User: Here is the target, an AtuA-like ferredoxin-fold domain-containing protein: MKKIQLKKIAHARSGDKGDSSNVGLIAYKQEYYPILCAQVTPEAVRRHFSKIANGPVDRYEVPNLLALNFIIHDSLGGGGTESLKTDAQGKTHGMGLLEMEIEVPDDLIVA
And the starting nanobody: DVQLVESGGGLVQPGGSLRLSCAASESISGISYLAWYRQGPGEQRELVAVIYKGGSTLYADSVKGRFTISRDNAKNMVYLLMSNLRPEDTAVYYCNRSPNAPWGQGTQVTVSS

Computed backbone of the complex, before any changes:
């Protein structure tokens, strides 16, 4: 197993409304999808965003799109804004999620 | 093209063990990964375990330390050894080679006293 950032095997899209963030995480290839499912758990996402996430994280699998969809509750500082939220460095939650480290097989070809 | 048939399910008491089998109609040595999934009553199908052709494995957190996935390329078989079974493990178990491949009928595992 080797450690890589999630961005090497997936892309992400994010949005928000109210106190919650939606993040879609989409594998580039089907052999990457089980890695996402096994490692990008609600608990892993909550830990990754521990500075800003005050509520639960829900995960929904969308296998026909090779995707996981996350709802990160209470992650926007109690705001009622309808704008896209960012962290202290100006990153969207999707950009931030892609920095997560995950383990992949040593022989897995990644771009 | 590759058909996968699950077997080995049954009724078992909590704390018990079962080994599930997944028989392939063709060689599995070139398949990049094989996986076990499960679907409990009223739940979405979830990943349980993965084995890659290089031998690396991944497990869902809920089964780590209790379940072991293995493959036997010579016999075209994938196995799931389930130990220390709990009622929460009750589900139909499926093996599959990709998220979009057709699903088989699965094999029912019921953990109940």
């Amino acid at each position: 197993m080797k450690k890589i950032q999630l961005k090497k095997i997936a892309h992400a899209r994010s949005g928000d409304k109210g106190d919650s963030s939606n993040v879609g995480l989409i594998a580039y290839k089907q052999e990457y999808y089980p890695i996402l499912c096994a490692q990008v758990t609600p608990e892993a996402v909550r830990r990754h965003f521990s500075k800003i996430a005050n509520g639960p994280v829900d995960r929904y699998e969308v296998p026909n799109l090779l995707a996981l969809n996350f709802i990160i509750h209470d992650s926007l500082g109690g705001g009622g804004t309808e704008s896209l939220k960012t962290d202290a460095q100006g990153k969207t939650h999707g950009m931030g999620l892609l920095e997560m480290e995950i383990e992949v097989p040593d022989d897995l070809i990644v771009a | 093209d590759v058909q996968l048939v699950e077997s080995g399910g049954g009724l078992v008491q909590p704390g018990g063990s079962l080994r599930l089998s997944c028989a392939a109609s063709e060689s599995i040595s070139g398949i990049s990964y094989l996986a076990w999934y499960r679907q409990g009553p009223g739940e979405q199908r979830e990943l349980v375990a993965v084995i890659y052709k290089g031998g690396s494995t991944l497990y869902a957190d809920s089964v780590k330390g209790r379940f072991t996935i293995s493959r036997d390329n010579a016999k075209n078989m994938v196995y799931l050894l389930m130990s220390n079974l709990r009622p929460e493990d009750t589900a139909v178990y499926y093996c599959n080679r990709s998220p979009n491949a057709p699903w088989g009928q699965g094999t029912q595992v019921t953990v109940s006293s």
Where do they meet?

Advisor: Mainly along a helical stretch of the target, from Gln30 to Ala38. The binder's Tyr33, Leu47 and Val50 gather around target Pro34, while its Tyr52 and Leu58 rest on Ile35. Binder Pro99 reaches target Pro63 and Leu66. Numbering is sequential along each chain, not an antibody scheme. All structures and binding effects here are computed, not measured.

User: Taking that nanobody as the template, is there any binding benefit from Ser56Asn with Ser98Val?

Advisor: None. The pair is a predicted liability. In CDR2, Asn56 keeps serine's contact with target Pro105 and adds a hydrogen bond to Asp107. In CDR3, Val98 meets target Tyr33 and Pro63, where serine only grazed Gln30. These apparent gains don't explain the decline.

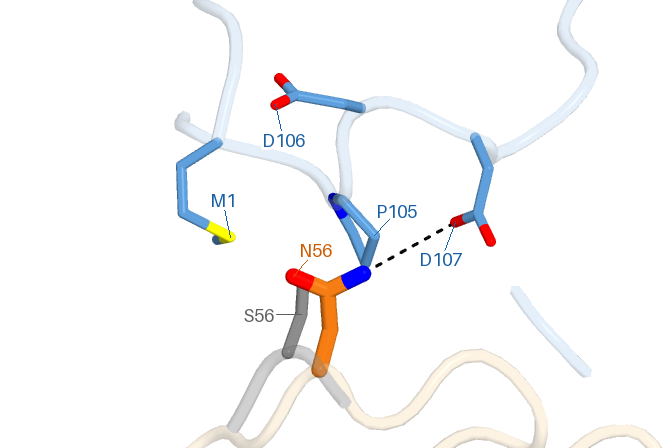
Ser56Asn near target Pro105 and Asp107, with the old side chain gray, the new one orange and target residues blue. Throughout, dashed lines are the polar contacts of just the one model drawn; the text counts only contacts that most of the models share.

User: Is Val50Ser with Leu58Val expected to be affinity-enhancing or affinity-reducing?

Advisor: Expected to be strongly reducing, with no reliable bound arrangement. In the template, these CDR2 residues cover target Pro34, Ile35 and Ala38. Serine is small and polar, and valine is shorter than leucine, so the hydrophobic core of the interface probably thins.

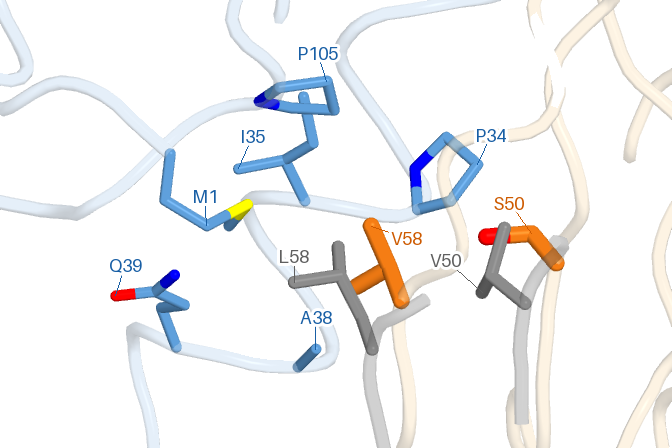
Val50Ser and Leu58Val beside target Pro34, Ile35 and Ala38.

User: Classify the predicted effect of Val50Thr, Leu58Ile and Tyr59Ser on affinity: enhancing, neutral or detrimental?

Advisor: Detrimental. Thr50 still touches target Pro34, and position 59 stays marginal. Ile58 keeps Ile35 but loses Ala38, as does binder Leu47. New hydrogen bonds to target Asp107 and Gln30 apparently don't make up for the poorer nonpolar fit.

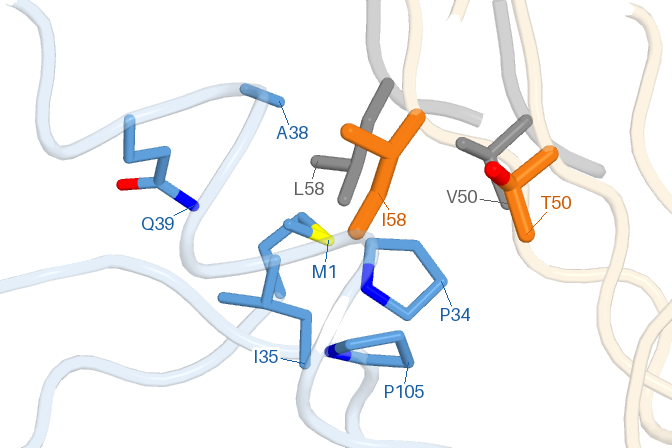
Val50Thr and Leu58Ile beside target Pro34, Ile35 and Ala38.

User: Assume Tyr33Gly and Leu58Asn were introduced. Is binding predicted to drop?

Advisor: Yes, predicted to drop sharply, and the complex can't be modelled with confidence. Glycine removes the CDR1 ring lying against target Glu31 and Pro34, while asparagine offers a polar amide to nonpolar Ile35 and Ala38. Either could be responsible.

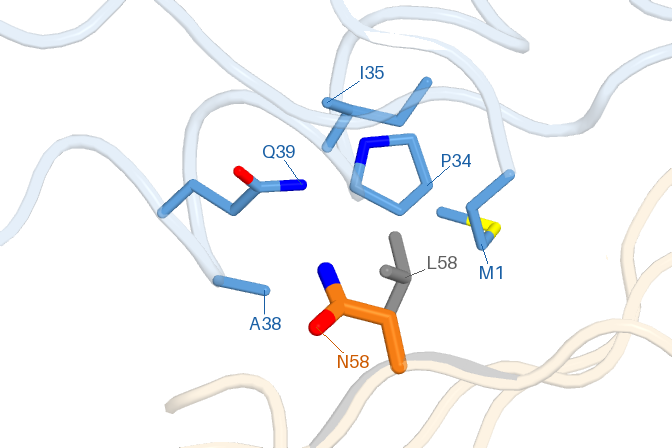
Leu58Asn near target Ile35 and Ala38, with the mutant laid onto the template's pose.

User: Any binding benefit from Tyr33Asp with Val50Trp?

Advisor: None. They are a large predicted liability, leaving no dependable pose. Aspartate may repel target Glu31, which the tyrosine touches, and tryptophan may be too bulky for valine's place against Pro34.

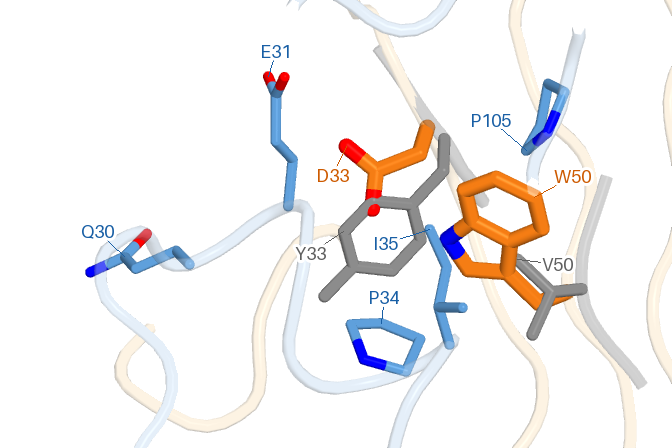
Tyr33Asp and Val50Trp near target Glu31 and Pro34.

User: Should Tyr33Ala with Ser98Trp enhance or reduce affinity?

Advisor: They are expected to reduce it. Ala33 keeps target Pro34 but loses Glu31, and Trp98 lands on Pro34 and Cys37, where serine only brushed Gln30. Binder Tyr52 loses its hydrogen bond to the Glu31 backbone, and Pro99 leaves Pro63 and Leu66. The binder seems to shift, trading established contacts for new ones.

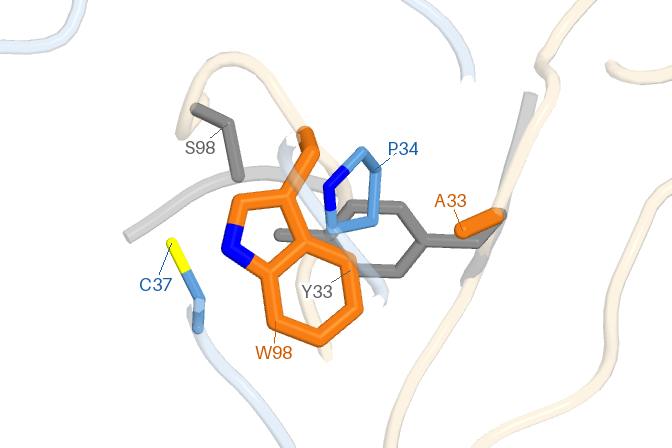
Tyr33Ala and Ser98Trp with target Pro34 and Cys37, the old binder laid onto the new pose.

User: How would you classify Tyr33Trp, Tyr52Gly and Ser98Asp together?

Advisor: Highly detrimental in the prediction, with no convincing placement of the binder. Glycine removes the CDR2 ring that covers target Ile35 and Pro105 and bonds to the Glu31 backbone. Trp33 adds bulk by Pro34, and Asp98 adds charge near Gln30. Their effects can't be separated.

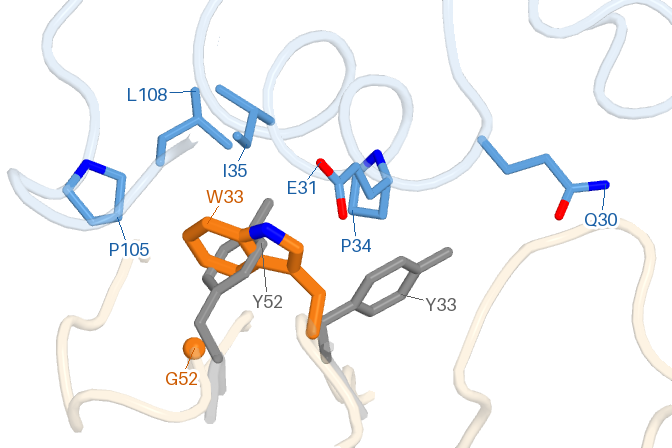
Tyr33Trp and Tyr52Gly near target Glu31, Pro34, Ile35 and Pro105.

User: With Ser32Ile, Gly54Asp and Ser56Thr, is binding predicted to drop?

Advisor: No, it's predicted to stay about level, so the template stands. Ile32 makes fuller contact with target Glu31, and Thr56 adds Met1 to Pro105. Hydrogen bonds to Gln30 and Glu61 also appear. However, Asp54 sits by target Asp107 and binder Glu46 nears Glu61, both like-charge pairings, and Leu47 loses Ala38. Gains and costs may cancel.

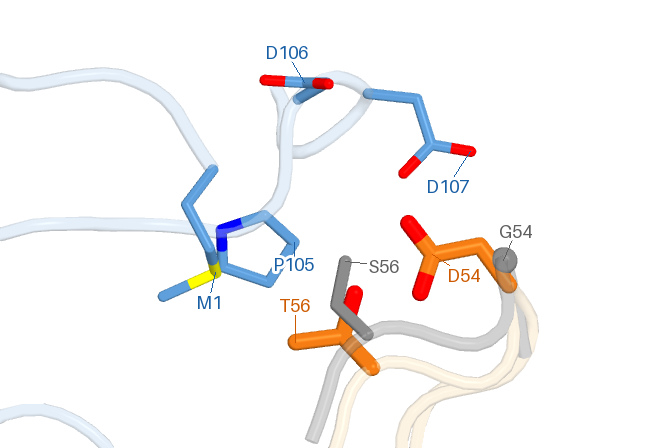
Gly54Asp and Ser56Thr near target Met1, Pro105 and Asp107.

User: Does Tyr33Ile with Pro99Thr bring any benefit?

Advisor: No, it's a predicted liability. Ile33 touches target Glu31 and Pro34, as tyrosine did. Thr99 keeps target Tyr33 and Pro63 and donates a hydrogen bond to the Pro63 backbone, but gives up proline's contacts with Gln30 and Leu66.

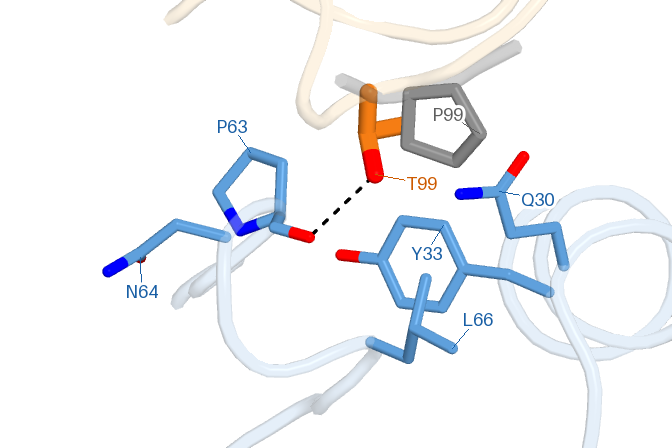
Pro99Thr among target Gln30, Tyr33, Pro63 and Leu66.

User: Is Tyr33Ala with Pro99Thr expected to be enhancing or reducing?

Advisor: Expected to be enhancing, and this mutant becomes the template. Ala33 touches only target Glu31. Thr99 gives up target Tyr33 and Leu66 but hydrogen-bonds to Gln30 and the Pro63 backbone. Binder Asn100 also bonds to Gln30, Gln44 bonds to the Glu61 backbone, and Ser32 closes on Glu31.

Only position 33 differs from the previous mutant, so alanine beats isoleucine alongside Thr99, perhaps by letting neighboring residues settle closer. It didn't suffice alongside Trp98, so context matters.

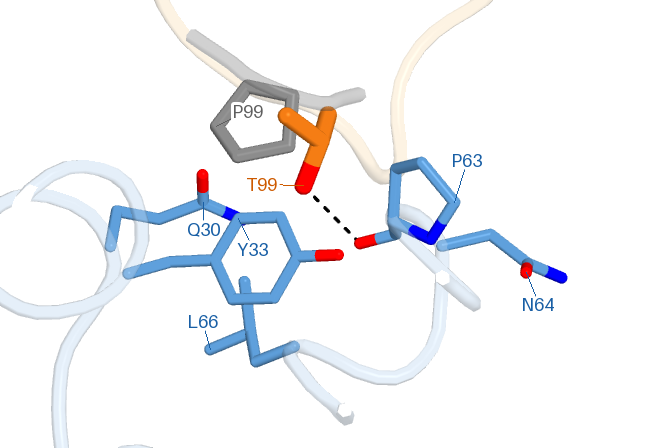
Pro99Thr among target Gln30, Tyr33, Pro63 and Leu66.

User: On that template, are Tyr59Arg, Ser98Ile and Asn100Asp enhancing, neutral or detrimental?

Advisor: Predicted to be severely detrimental, with no trustworthy complex. Asn100 bonds to target Gln30 and touches Asn64, and aspartate replaces its hydrogen-donating amide with a charge. Ile98 adds nonpolar bulk near Gln30. Tyr59 hardly reaches Ala38, so arginine's role is unclear.

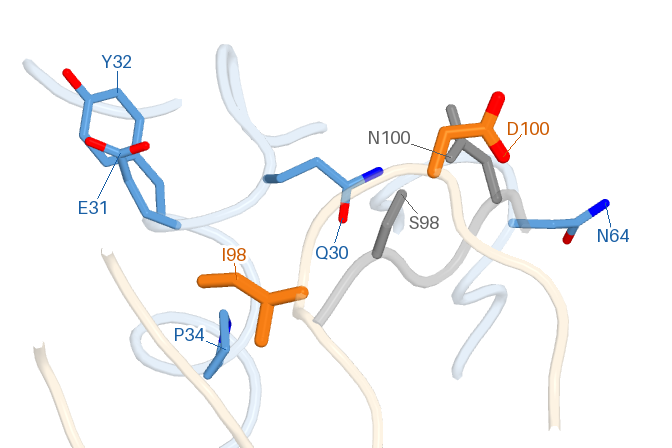
Ser98Ile and Asn100Asp near target Gln30 and Asn64, with the mutant laid onto the template's pose.

User: Suppose Leu58Phe, Arg97Tyr and Ser98Gly go in. Does predicted binding fall?

Advisor: Yes, steeply. Leu58 lies against target Met1 and Ile35, whereas phenylalanine meets only Ala38. Positions 97 and 98 still just skim Gln30. Binder Thr99 gains Leu66 but loses its bond to Gln30, and Gln44 loses its bond to Glu61. The larger ring or an altered CDR3 shape may displace the binder.

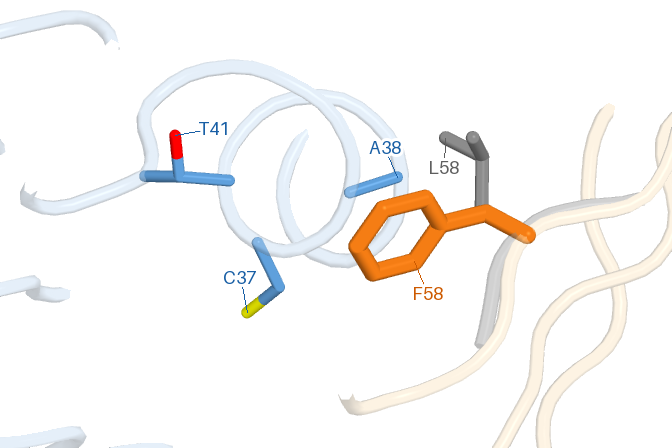
Leu58Phe near target Cys37, Ala38 and Thr41, with the old binder laid onto the new pose.

User: Any binding benefit from Ser32Arg, Tyr52Phe and Thr99Pro?

Advisor: Yes, a predicted benefit, making this the new template. Arg32 keeps target Glu31, whose charge it complements, and extends to Ile109. Phe52 loses tyrosine's contact and hydrogen bond with Glu31 but still covers Ile35 and Pro105, suggesting the ring matters more than the hydroxyl.

The restored Pro99 swaps threonine's hydrogen bonds for a seat among target Gln30, Tyr33, Pro63 and Leu66. Binder Asn100 trades its Gln30 bond for a backbone bond with Pro63, Tyr37 reaches target Tyr33, and Leu58 regains Ala38. No single mutation can take the credit.

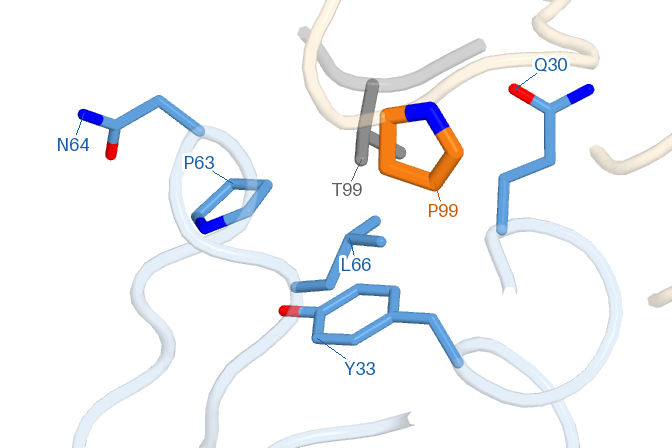
Thr99Pro among target Gln30, Tyr33, Pro63 and Leu66.

User: Would Arg32Tyr, Ala33Pro and Asn100Asp enhance or reduce affinity?

Advisor: They are expected to reduce it greatly. Tyr32 loses target Glu31 and Ile109, though Pro33 still touches Glu31. Asp100 stays against Asn64 and Leu66 but lacks the backbone bond to Pro63. Binder Ser98 and Pro99 both lose hold of Gln30, so CDR1 and CDR3 each appear to loosen.

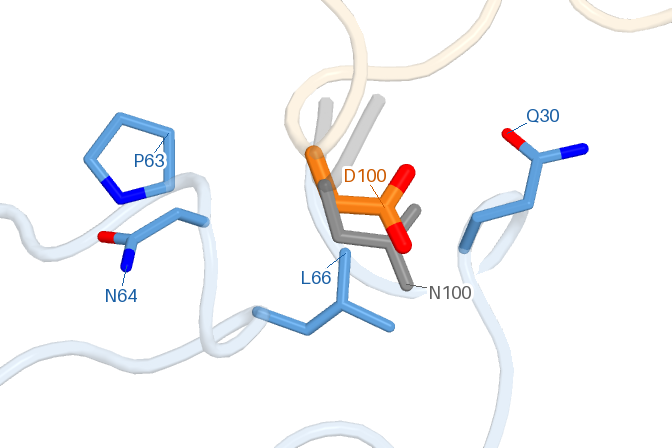
Asn100Asp near target Gln30, Pro63, Asn64 and Leu66.

User: Classify Leu58Val, Tyr59Glu and Pro99Tyr.

Advisor: Predicted to be very detrimental, and the binding mode becomes uncertain. Valine shortens the side chain spanning target Met1, Ile35 and Ala38, and Glu59 puts a charge at that patch's edge. Tyrosine may overfill proline's place between target Tyr33, Pro63 and Leu66.

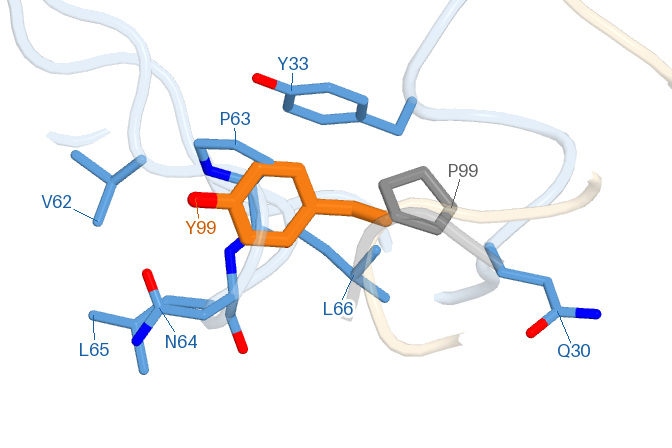
Pro99Tyr near target Tyr33, Pro63 and Leu66, with the mutant laid onto the template's pose.

User: Assume Phe52Ile, Ser98Ile and Asn100Ile were introduced. Is binding predicted to drop?

Advisor: Yes, predicted to drop heavily, with no credible pose. Ile52 replaces the flat ring over target Ile35 and Pro105. Ile98 can't make serine's side-chain hydrogen bond to Gln30, and branched Ile100 might disturb the backbone pairing with Pro63. Extra hydrophobicity seems no substitute for fit.

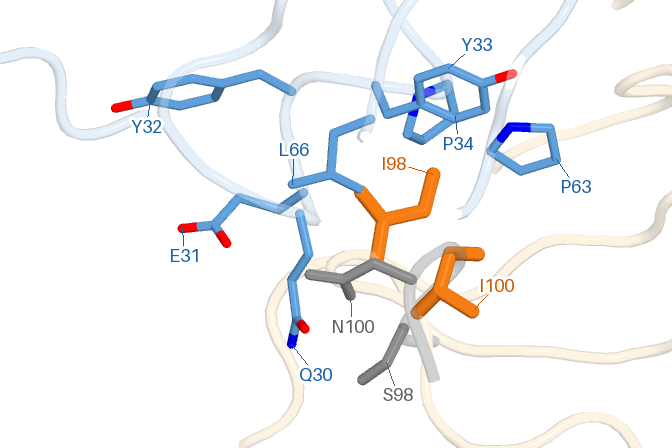
Ser98Ile and Asn100Ile near target Gln30, Pro63 and Leu66, with the mutant laid onto the template's pose.

User: Which design comes out best?

Advisor: The template carrying Ser32Arg, Tyr33Ala and Tyr52Phe, with proline back at 99. It is predicted to bind far better than the starting nanobody, through a confidently modelled interface.

Its sequence: DVQLVESGGGLVQPGGSLRLSCAASESISGIRALAWYRQGPGEQRELVAVIFKGGSTLYADSVKGRFTISRDNAKNMVYLLMSNLRPEDTAVYYCNRSPNAPWGQGTQVTVSS

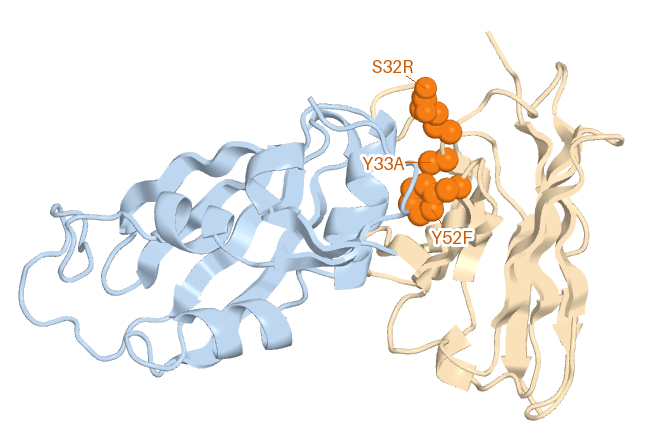
The whole final complex, with the target pale blue, the binder pale orange and side chains that differ from the start as orange spheres.

User: What does this target want from a binder?

Advisor: The predictions favor closely fitted nonpolar side chains over target Pro34, Ile35 and Ala38, supplied by binder Leu47, Val50 and Leu58, plus an aromatic ring at 52 bridging Ile35 and Pro105. Near target Glu31, they favor a small alanine at 33, with arginine at 32 in the best combination.

In CDR3, they favor a small, polar Ser98 bonding to target Gln30, a compact residue at 99 against Pro63, with proline in the best design, and Asn100 beside Asn64 and Leu66. Framework residues Tyr37, Gln44 and Trp103 extend the interface to target Tyr33, Glu61 and Pro63.

They argue against resizing or adding polarity at 50 and 58, losing the ring at 52, bulk at 98 or 99, and aspartate at 33, 98 or 100. Because these mutations came in groups, each warning is an inference. Added contacts alone don't ensure better predicted binding, particularly when established ones are lost.